The starting design is a 78-residue minibinder that rests its first and third helices against a response regulatory domain-containing protein from Nitrospirota. All structures and binding outcomes described here are computational predictions, and none comes from an assay.

Target sequence: MKILVVDDNKENLKLLNIIVESGGHITILARDGEEAVETAKREIPDLILMDIRMPKMDGIEAAKILKSEQSTAKIPIIALTAYAMIEEEEKLGKEWFDGYLTKPAGVKDILEVIDEITQQKGERYDTTD

Starting design: SIRMLRRLIRAFRSALEIVEAYVLNGSASESALEEAEKILERIIEKIEKDGDEDSEESRRLLRLAKKLLDLVKEVRAQ

A model of the two together, with the target as the first chain:
Amino acid sequence: MKILVVDDNKENLKLLNIIVESGGHITILARDGEEAVETAKREIPDLILMDIRMPKMDGIEAAKILKSEQSTAKIPIIALTAYAMIEEEEKLGKEWFDGYLTKPAGVKDILEVIDEITQQKGERYDTTD
Amino acid sequence: SIRMLRRLIRAFRSALEIVEAYVLNGSASESALEEAEKILERIIEKIEKDGDEDSEESRRLLRLAKKLLDLVKEVRAQ
């Protein structure tokens, strides 16, 4: 699968790239929300793994834009966050994501959530075989 | 052989988990990171000397191990 990974921290991005590739996926990278939106529109990835807290355009803003545009609205978005949303106002971000991983997250946890979301889609896709 | 490649993949995964804990989660020790570096160096050596570099899986593992080793060296230089 082609997975867009978004994180503004250079070392995090390099590590997440290696983790995702180790699961047998093709990775595309973005370092902020604006780049994520532009890259997703151009590349139409199968899934987006995105850190919510980024400068300029944060991950909630990027997810909202992607979900509001027909060409990208169906792309699953998994949030990677250290923050657990407790209050109702902060739950607005949850409407724009298809899955969550809270830090600390392990290699296994990252790969499992990717497999779970894409397995649901892959099962529908595989019925034509 | 496929059995050797599977052992190297498991070793790579162990090193990856150590590096992930250190970089992403801030939890692994410097000595654990040194162990991960040694594991990655051994994986690269085994593939380049004894491995079947012609297989797509071996070439991919070699590429990933080199990328992770580079990241480990960058992080340790800080």
């Amino acid at each position: 699968m082609k997975i867009l990974v978004v994180d503004d921290n250079k070392e995090n991005l390099k590590l997440l790239n290696i983790i995702v590739e180790s699961g047998g996926h093709i990775t595309i990278l973005a370092r902020d929300g604006e780049e994520a939106v532009e890259t997703a529109k151009r590349e139409i990835p199968d899934l987006i793994l995105m850190d919510i807290r980024m400068p300029k355009m944060d991950g909630i803003e990027a997810a909202k834009i992607l979900k509001s545009e027909q060409s990208t609205a169906k792309i699953p978005i998994i949030a990677l966050t250290a923050y657990a949303m407790i209050e109702e106002e902060e739950k607005l971000g949850k409407e724009w994501f298809d899955g969550y991983l809270t830090k600390p997250a392990g290699v296994k946890d990252i790969l499992e959530v990717i497999d779970e979301i894409t397995q649901q889609k892959g099962e529908r896709y595989d019925t034509t075989d | 052989s496929i059995r050797m490649l599977r052992r190297l993949i498991r070793a790579f995964r162990s090193a990856l988990e150590i590096v992930e804990a250190y970089v992403l989660n801030g939890s692994a020790s410097e000595s654990a990171l040194e162990e991960a570096e040694k594991i990655l160096e051994r994986i690269i050596e085994k593939i380049e000397k004894d491995g079947d570099e012609d297989s797509e899986e071996s070439r991919r593992l070699l590429r990933l191990a080199k990328k992770l080793l580079d990241l480990v060296k960058e992080v340790r230089a800080q």

On the binder's first helix, R13, L16, E17, E20 and V23 cover a largely hydrophobic patch formed by target L15, I19 and V107, while binder N25 hydrogen bonds to the backbone of target A105. On the third helix, L64, L68, L71 and V75 follow a helical stretch of the target from S22 past I18 to E11. Binder K67 and E74 add salt bridges to target E21 and K14, respectively. This design is the first baseline, and each mutant is made from and compared with the baseline then current.

## Mutant 1: L16R

With L16R in the first helix, computed binding goes down sharply. The leucine lies against target I19 and V107. Arginine keeps the V107 contact and hydrogen bonds to target S22, but leaves I19, and binder R13 loses touch with V107. The new bond probably cannot repay the cost of placing a charge on a hydrophobic patch.

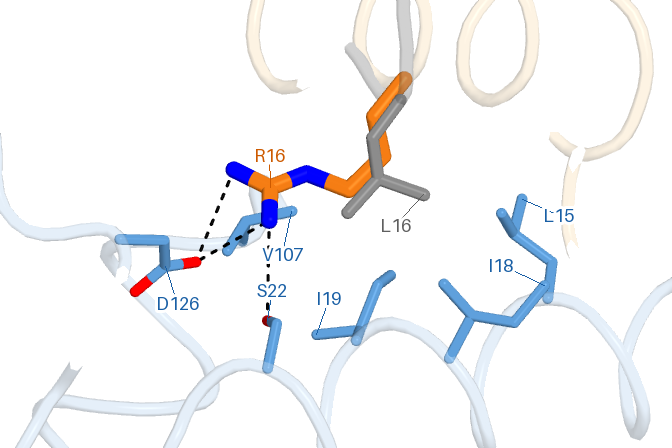
L16R near target I19, S22 and V107, with the old side chain gray, the new one orange and target residues blue. These views use one predicted model apiece and draw its polar contacts as dashes; the discussion ignores those that don't recur across predictions.

## Mutant 2: R13S and L68Y

Combining R13S with L68Y gives a much poorer predicted binder. In the baseline, binder R13 touches target V107 and binder L68 sits on target I18. The mutant cannot be placed reliably on the target. Serine may be too short or tyrosine too bulky, but their effects cannot be separated.

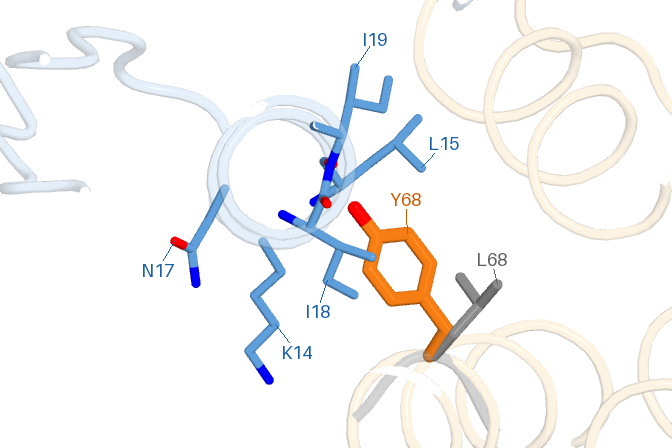
L68Y, overlaid on the baseline pose, near target L15 and I18.

## Mutant 3: L16I and E20L

L16I and E20L, both in the first helix, leave computed binding about the same. Isoleucine retains target I19 and V107 and adds I18, while leucine meets the same target residues as the glutamate: L15, I19, G106 and V107. Binder E17 also gains a hydrogen bond to the target backbone. The extra contacts bring no net benefit, and neither mutation is kept.

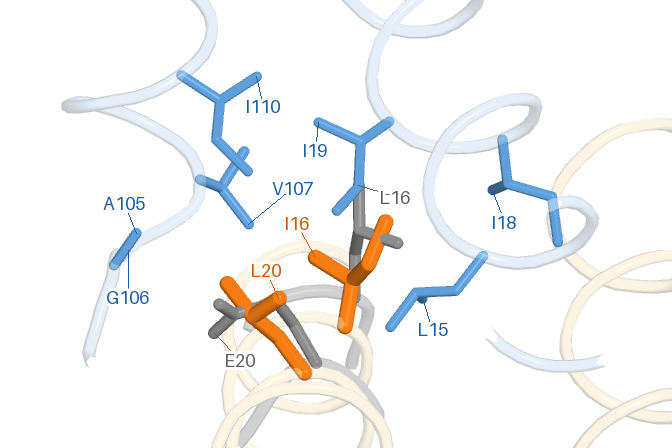
L16I and E20L beside target L15, I18, I19 and V107.

## Mutant 4: V75L

V75L, near the end of the third helix, yields a comparable predicted binder and is not adopted. Both side chains rest on target E11, so the larger one apparently finds no further surface to cover.

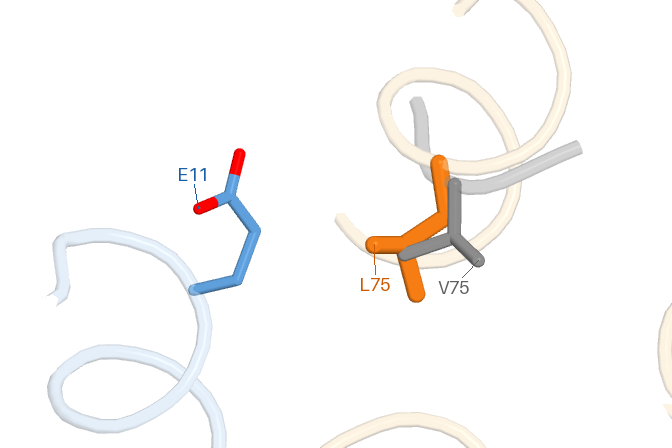
V75L next to target E11.

## Mutant 5: L16V

The L16V mutant is expected to be a weaker binder. Valine still reaches target I19 and V107, but contacts shift elsewhere. Although some new ones form, binder E20 loses target I19 and binder V23 loses target L15. The shorter, branched side chain may change how the first helix settles on the patch.

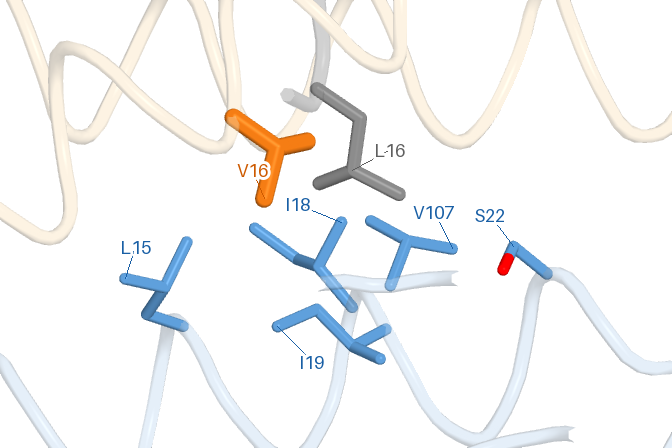
L16V with target I19 and V107.

## Mutant 6: V23I and R60F

When V23I in the first helix is paired with R60F in the third, computed binding goes up, and both mutations enter the baseline. Isoleucine meets target E11 and L15 as valine does, perhaps filling the space better with its extra carbon. Phenylalanine gives up arginine's hydrogen bond to the backbone of target E21 and only grazes that residue. The contacts do not reveal which mutation is responsible.

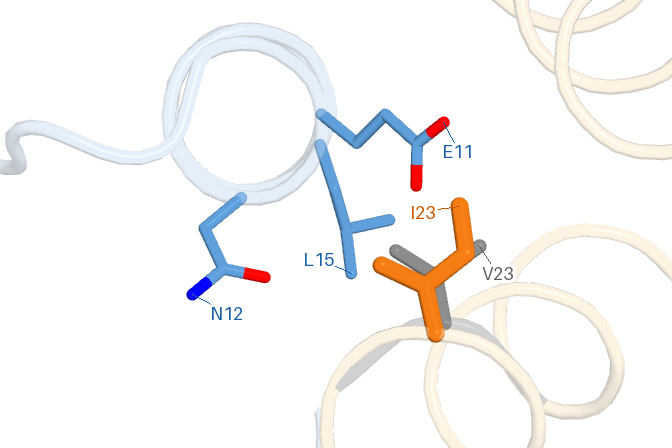
V23I among target E11, N12 and L15.

## Mutant 7: V19A

Computed binding holds steady with V19A in the first helix, and the valine stays. Either side chain makes only glancing contact with target L15, which suggests that this position contributes little directly to the interface.

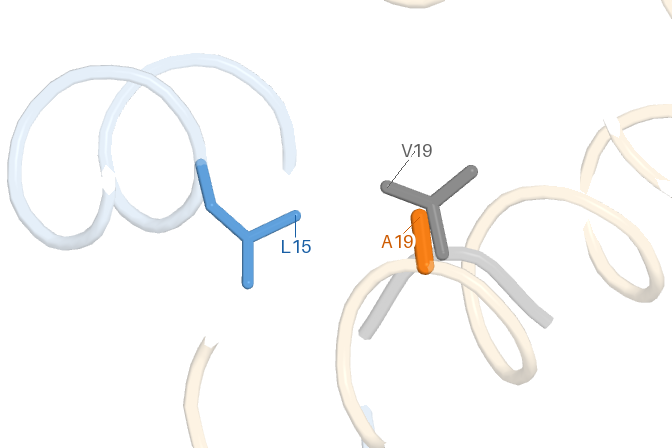
V19A near target L15.

## Mutant 8: L24T and L71K

The mutant carrying L24T and L71K is expected to be a far weaker binder. In the baseline, binder L24 contacts target N12, L15 and L16, and binder L71 contacts target E11, K14 and L15. No dependable pose emerges for the mutant. Both mutations plausibly strip hydrophobic cover from target L15, and the lysine could also be repelled by target K14.

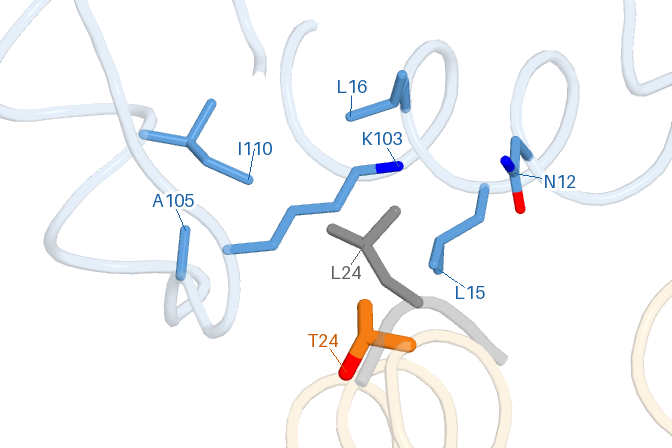
L24T, superimposed on the baseline pose, with target N12, L15 and L16.

## Mutant 9: L64F

L64F, in the third helix, makes a much poorer predicted binder. The baseline leucine rests on target S22, and phenylalanine touches both S22 and E21. These contacts do not explain so large a loss, although a rigid ring may fit badly this close to the target helix.

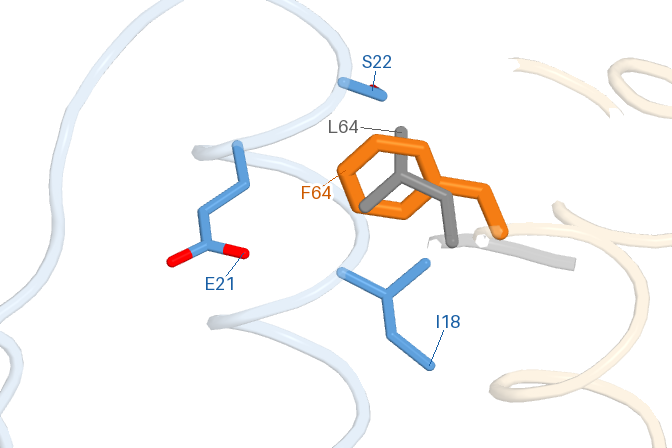
L64F beside target I18, E21 and S22.

## Mutant 10: F60H

After F60H, computed binding is essentially unchanged, so phenylalanine remains. Histidine restores the hydrogen bond to the backbone of target E21, a residue that phenylalanine scarcely reaches. The bond seems to be worth little, perhaps because water competes for it at the edge of the interface.

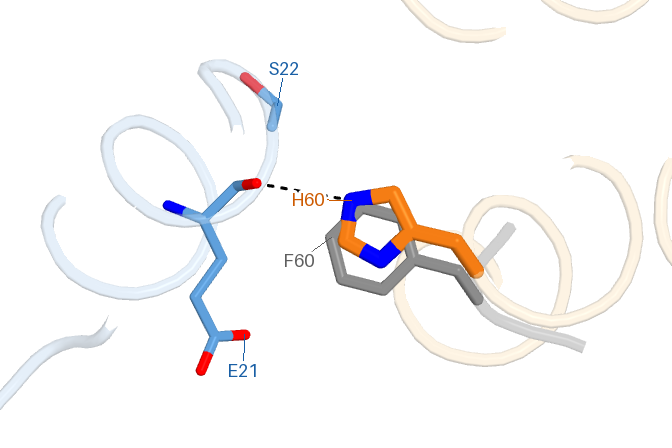
F60H with target E21 and S22.

## Mutant 11: L71E and V75T

With L71E and V75T in the third helix, computed binding goes down steeply. Both original residues touch target E11, and binder L71 also covers target K14 and L15. The mutant's placement is uncertain, but glutamate would bring a like charge toward E11 while removing hydrophobic contact with L15. The threonine may also contribute.

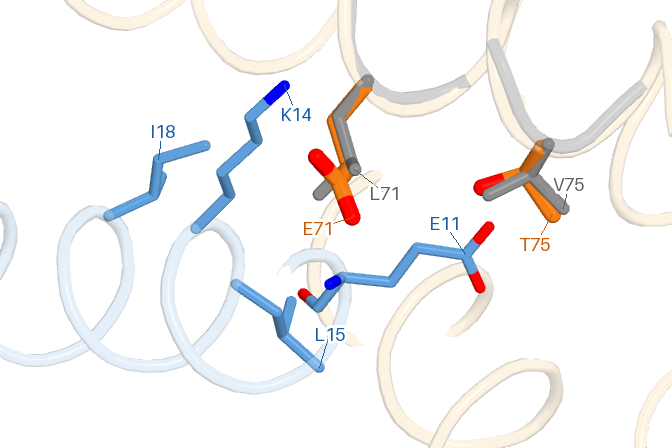
L71E and V75T, laid over the baseline pose, near target E11, K14 and L15.

## Mutant 12: L16M and E74R

L16M together with E74R produces a poorer predicted binder. Methionine keeps leucine's contacts with target I19 and V107 and extends to I18 and S22. Arginine replaces the salt bridge to target K14 with two neighbouring positive charges. That repulsion is a likely cause, though the methionine is not tested alone.

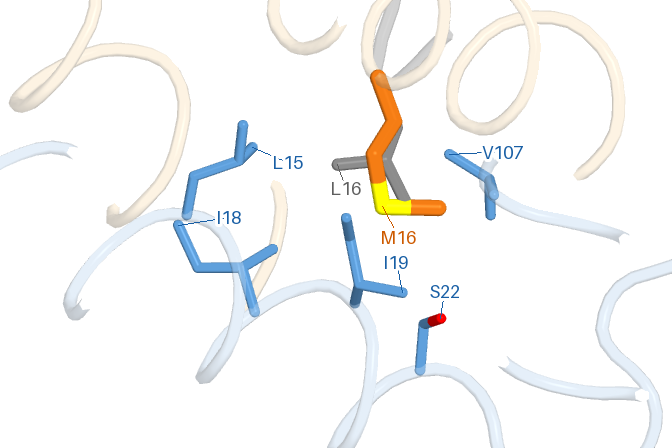
L16M among target I18, I19, S22 and V107.

## Mutant 13: L16R and K67T

The combination of L16R and K67T is expected to be a much weaker binder. It has no trustworthy pose in which to trace contacts. L16R is already damaging alone in the starting design, where it loses target I19. Threonine also cannot supply binder K67's salt bridge to target E21 and may miss its contact with target I18, but any added cost is unknown.

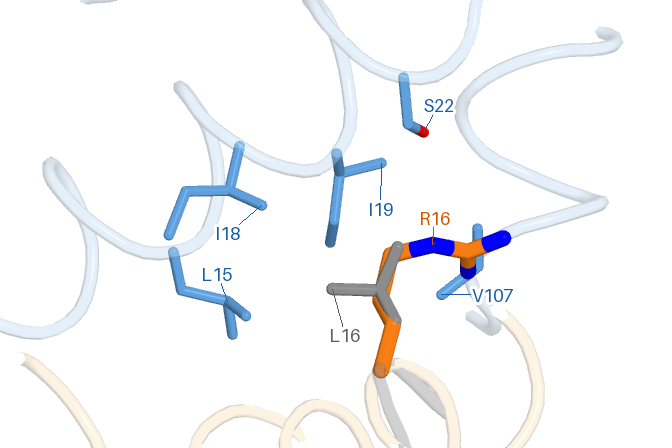
L16R, placed on the baseline pose, near target I19, S22 and V107.

## Mutant 14: I23L and L68R

Introducing I23L and L68R sends computed binding far down. Baseline I23 meets target E11 and L15, and baseline L68 meets target I18, but the mutant's arrangement is unresolved. A charge against hydrophobic I18 seems more disruptive than exchanging isoleucine for its isomer, although either could matter.

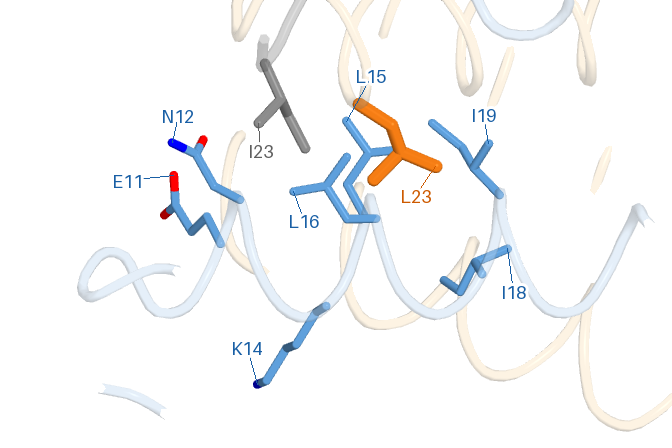
I23L, overlaid on the baseline pose, with target E11, N12 and L15.

## Mutant 15: V19P and L68Y

The V19P and L68Y double mutant is a far poorer predicted binder. No convincing complex is obtained. Binder V19 only brushes target L15, but proline there could distort the first helix. Tyrosine again replaces the leucine on target I18; its presence in two large losses casts suspicion on it without isolating its effect.

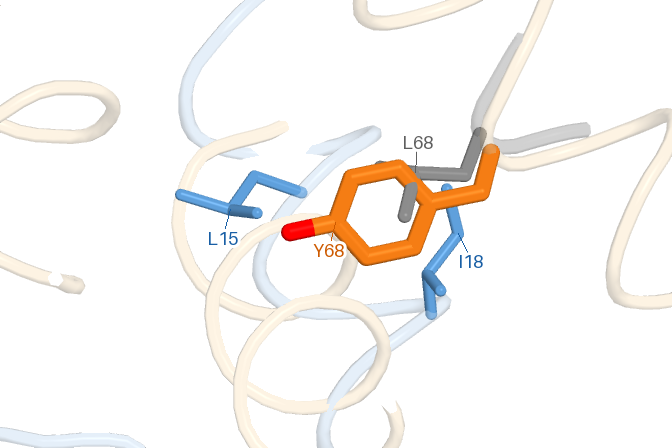
L68Y, superimposed on the baseline pose, beside target L15 and I18.

## Mutant 16: I23F

I23F is expected to give a much weaker binder. Phenylalanine preserves the contacts with target E11 and L15, while binder R13 loses target V107 and binder E20 gains a hydrogen bond to its backbone. Since valine and isoleucine both fit at position 23, the ring may be too large and displace the helix.

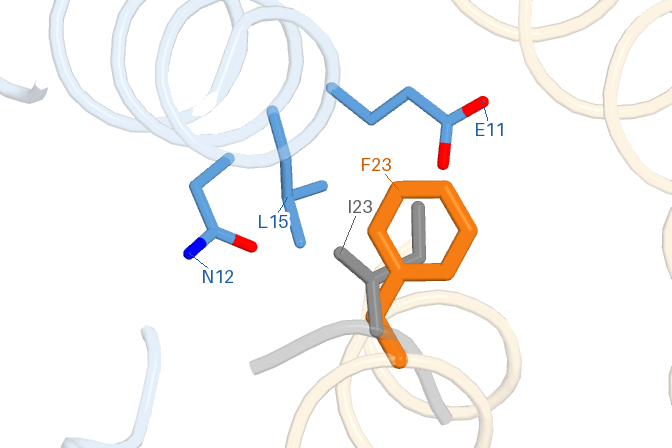
I23F next to target E11, N12 and L15.

## Mutant 17: E20T

E20T, in the first helix, gives a better predicted binder and joins the baseline. Threonine keeps target L15 and I19 but gives up G106 and V107, and binder E17 gains a hydrogen bond to the V107 backbone. Removing a charge from this hydrophobic patch may help. However, the earlier mutant with E20L and L16I also removes it and gains that bond, without benefit, so threonine's small size or shape may matter too.

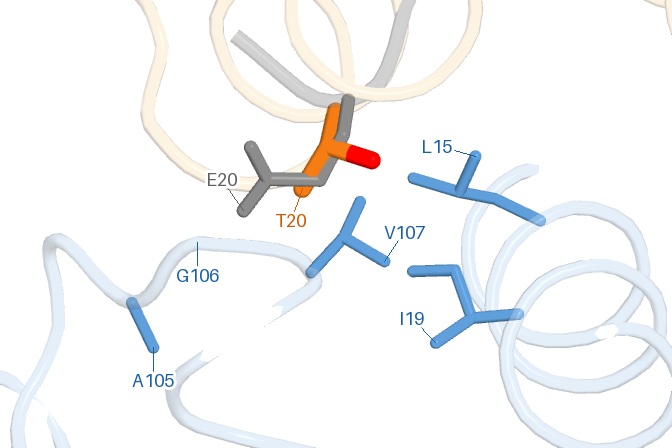
E20T among target L15, I19, G106 and V107.

## Mutant 18: R13M

R13M leaves computed binding roughly level and is not carried forward. Arginine lies against target V107, whereas methionine only skims target S22 and V107. Neither the charge nor close packing at this first-helix position appears essential.

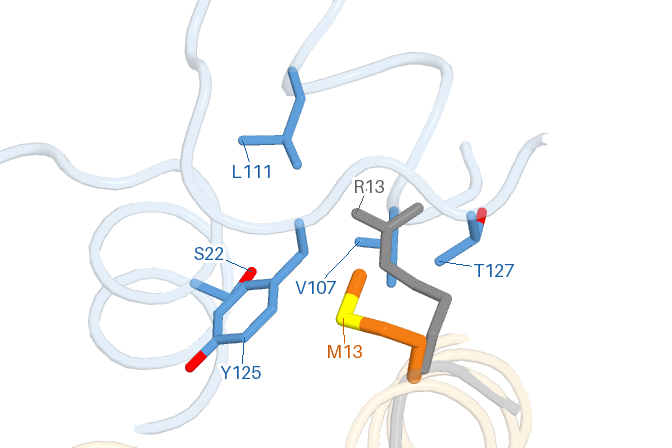
R13M near target S22, V107 and L111.

## The resulting design

The best design carries V23I, R60F and E20T. It is expected to be a far stronger binder than the starting design, and its interface is modelled with confidence.

Final design: SIRMLRRLIRAFRSALEIVTAYILNGSASESALEEAEKILERIIEKIEKDGDEDSEESRFLLRLAKKLLDLVKEVRAQ

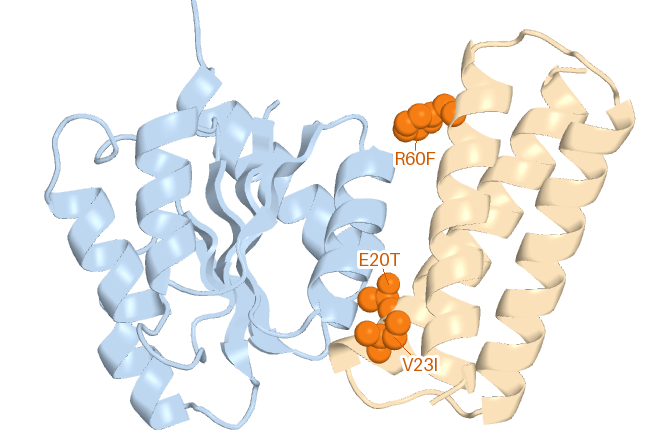
The whole final complex, with the target pale blue, the binder pale orange and the side chains changed by E20T, V23I and R60F as orange spheres.

Against this target, the predictions favor moderately sized, mostly aliphatic side chains over target L15, I18, I19 and V107. On the binder's first helix, that means leucine at 16, a small uncharged threonine at 20 and isoleucine at 23, although the gain with isoleucine is not separated from R60F. On the third helix, leucine is preferred at 64. The binder leucines at 24, 68 and 71 also appear worth keeping, on the evidence of double mutants alone.

Around this core, the favored design pairs binder K67 with target E21 and binder E74 with target K14. Binder E17 and N25 hydrogen bond to the target backbone between A105 and K108, and binder Q78 to target E11, though these positions are untested. Binder positions 13, 19, 60 and 75 each tolerate some substitution.

The predictions argue against arginine or valine at binder position 16 and against phenylalanine at 23 or 64. Less directly, they disfavor charges at 68 or 71, tyrosine at 68, a positive residue at 74 and proline within the first helix. Overall, they favor side chains whose size and polarity suit the site, since an added contact or hydrogen bond often brings no improvement in computed binding.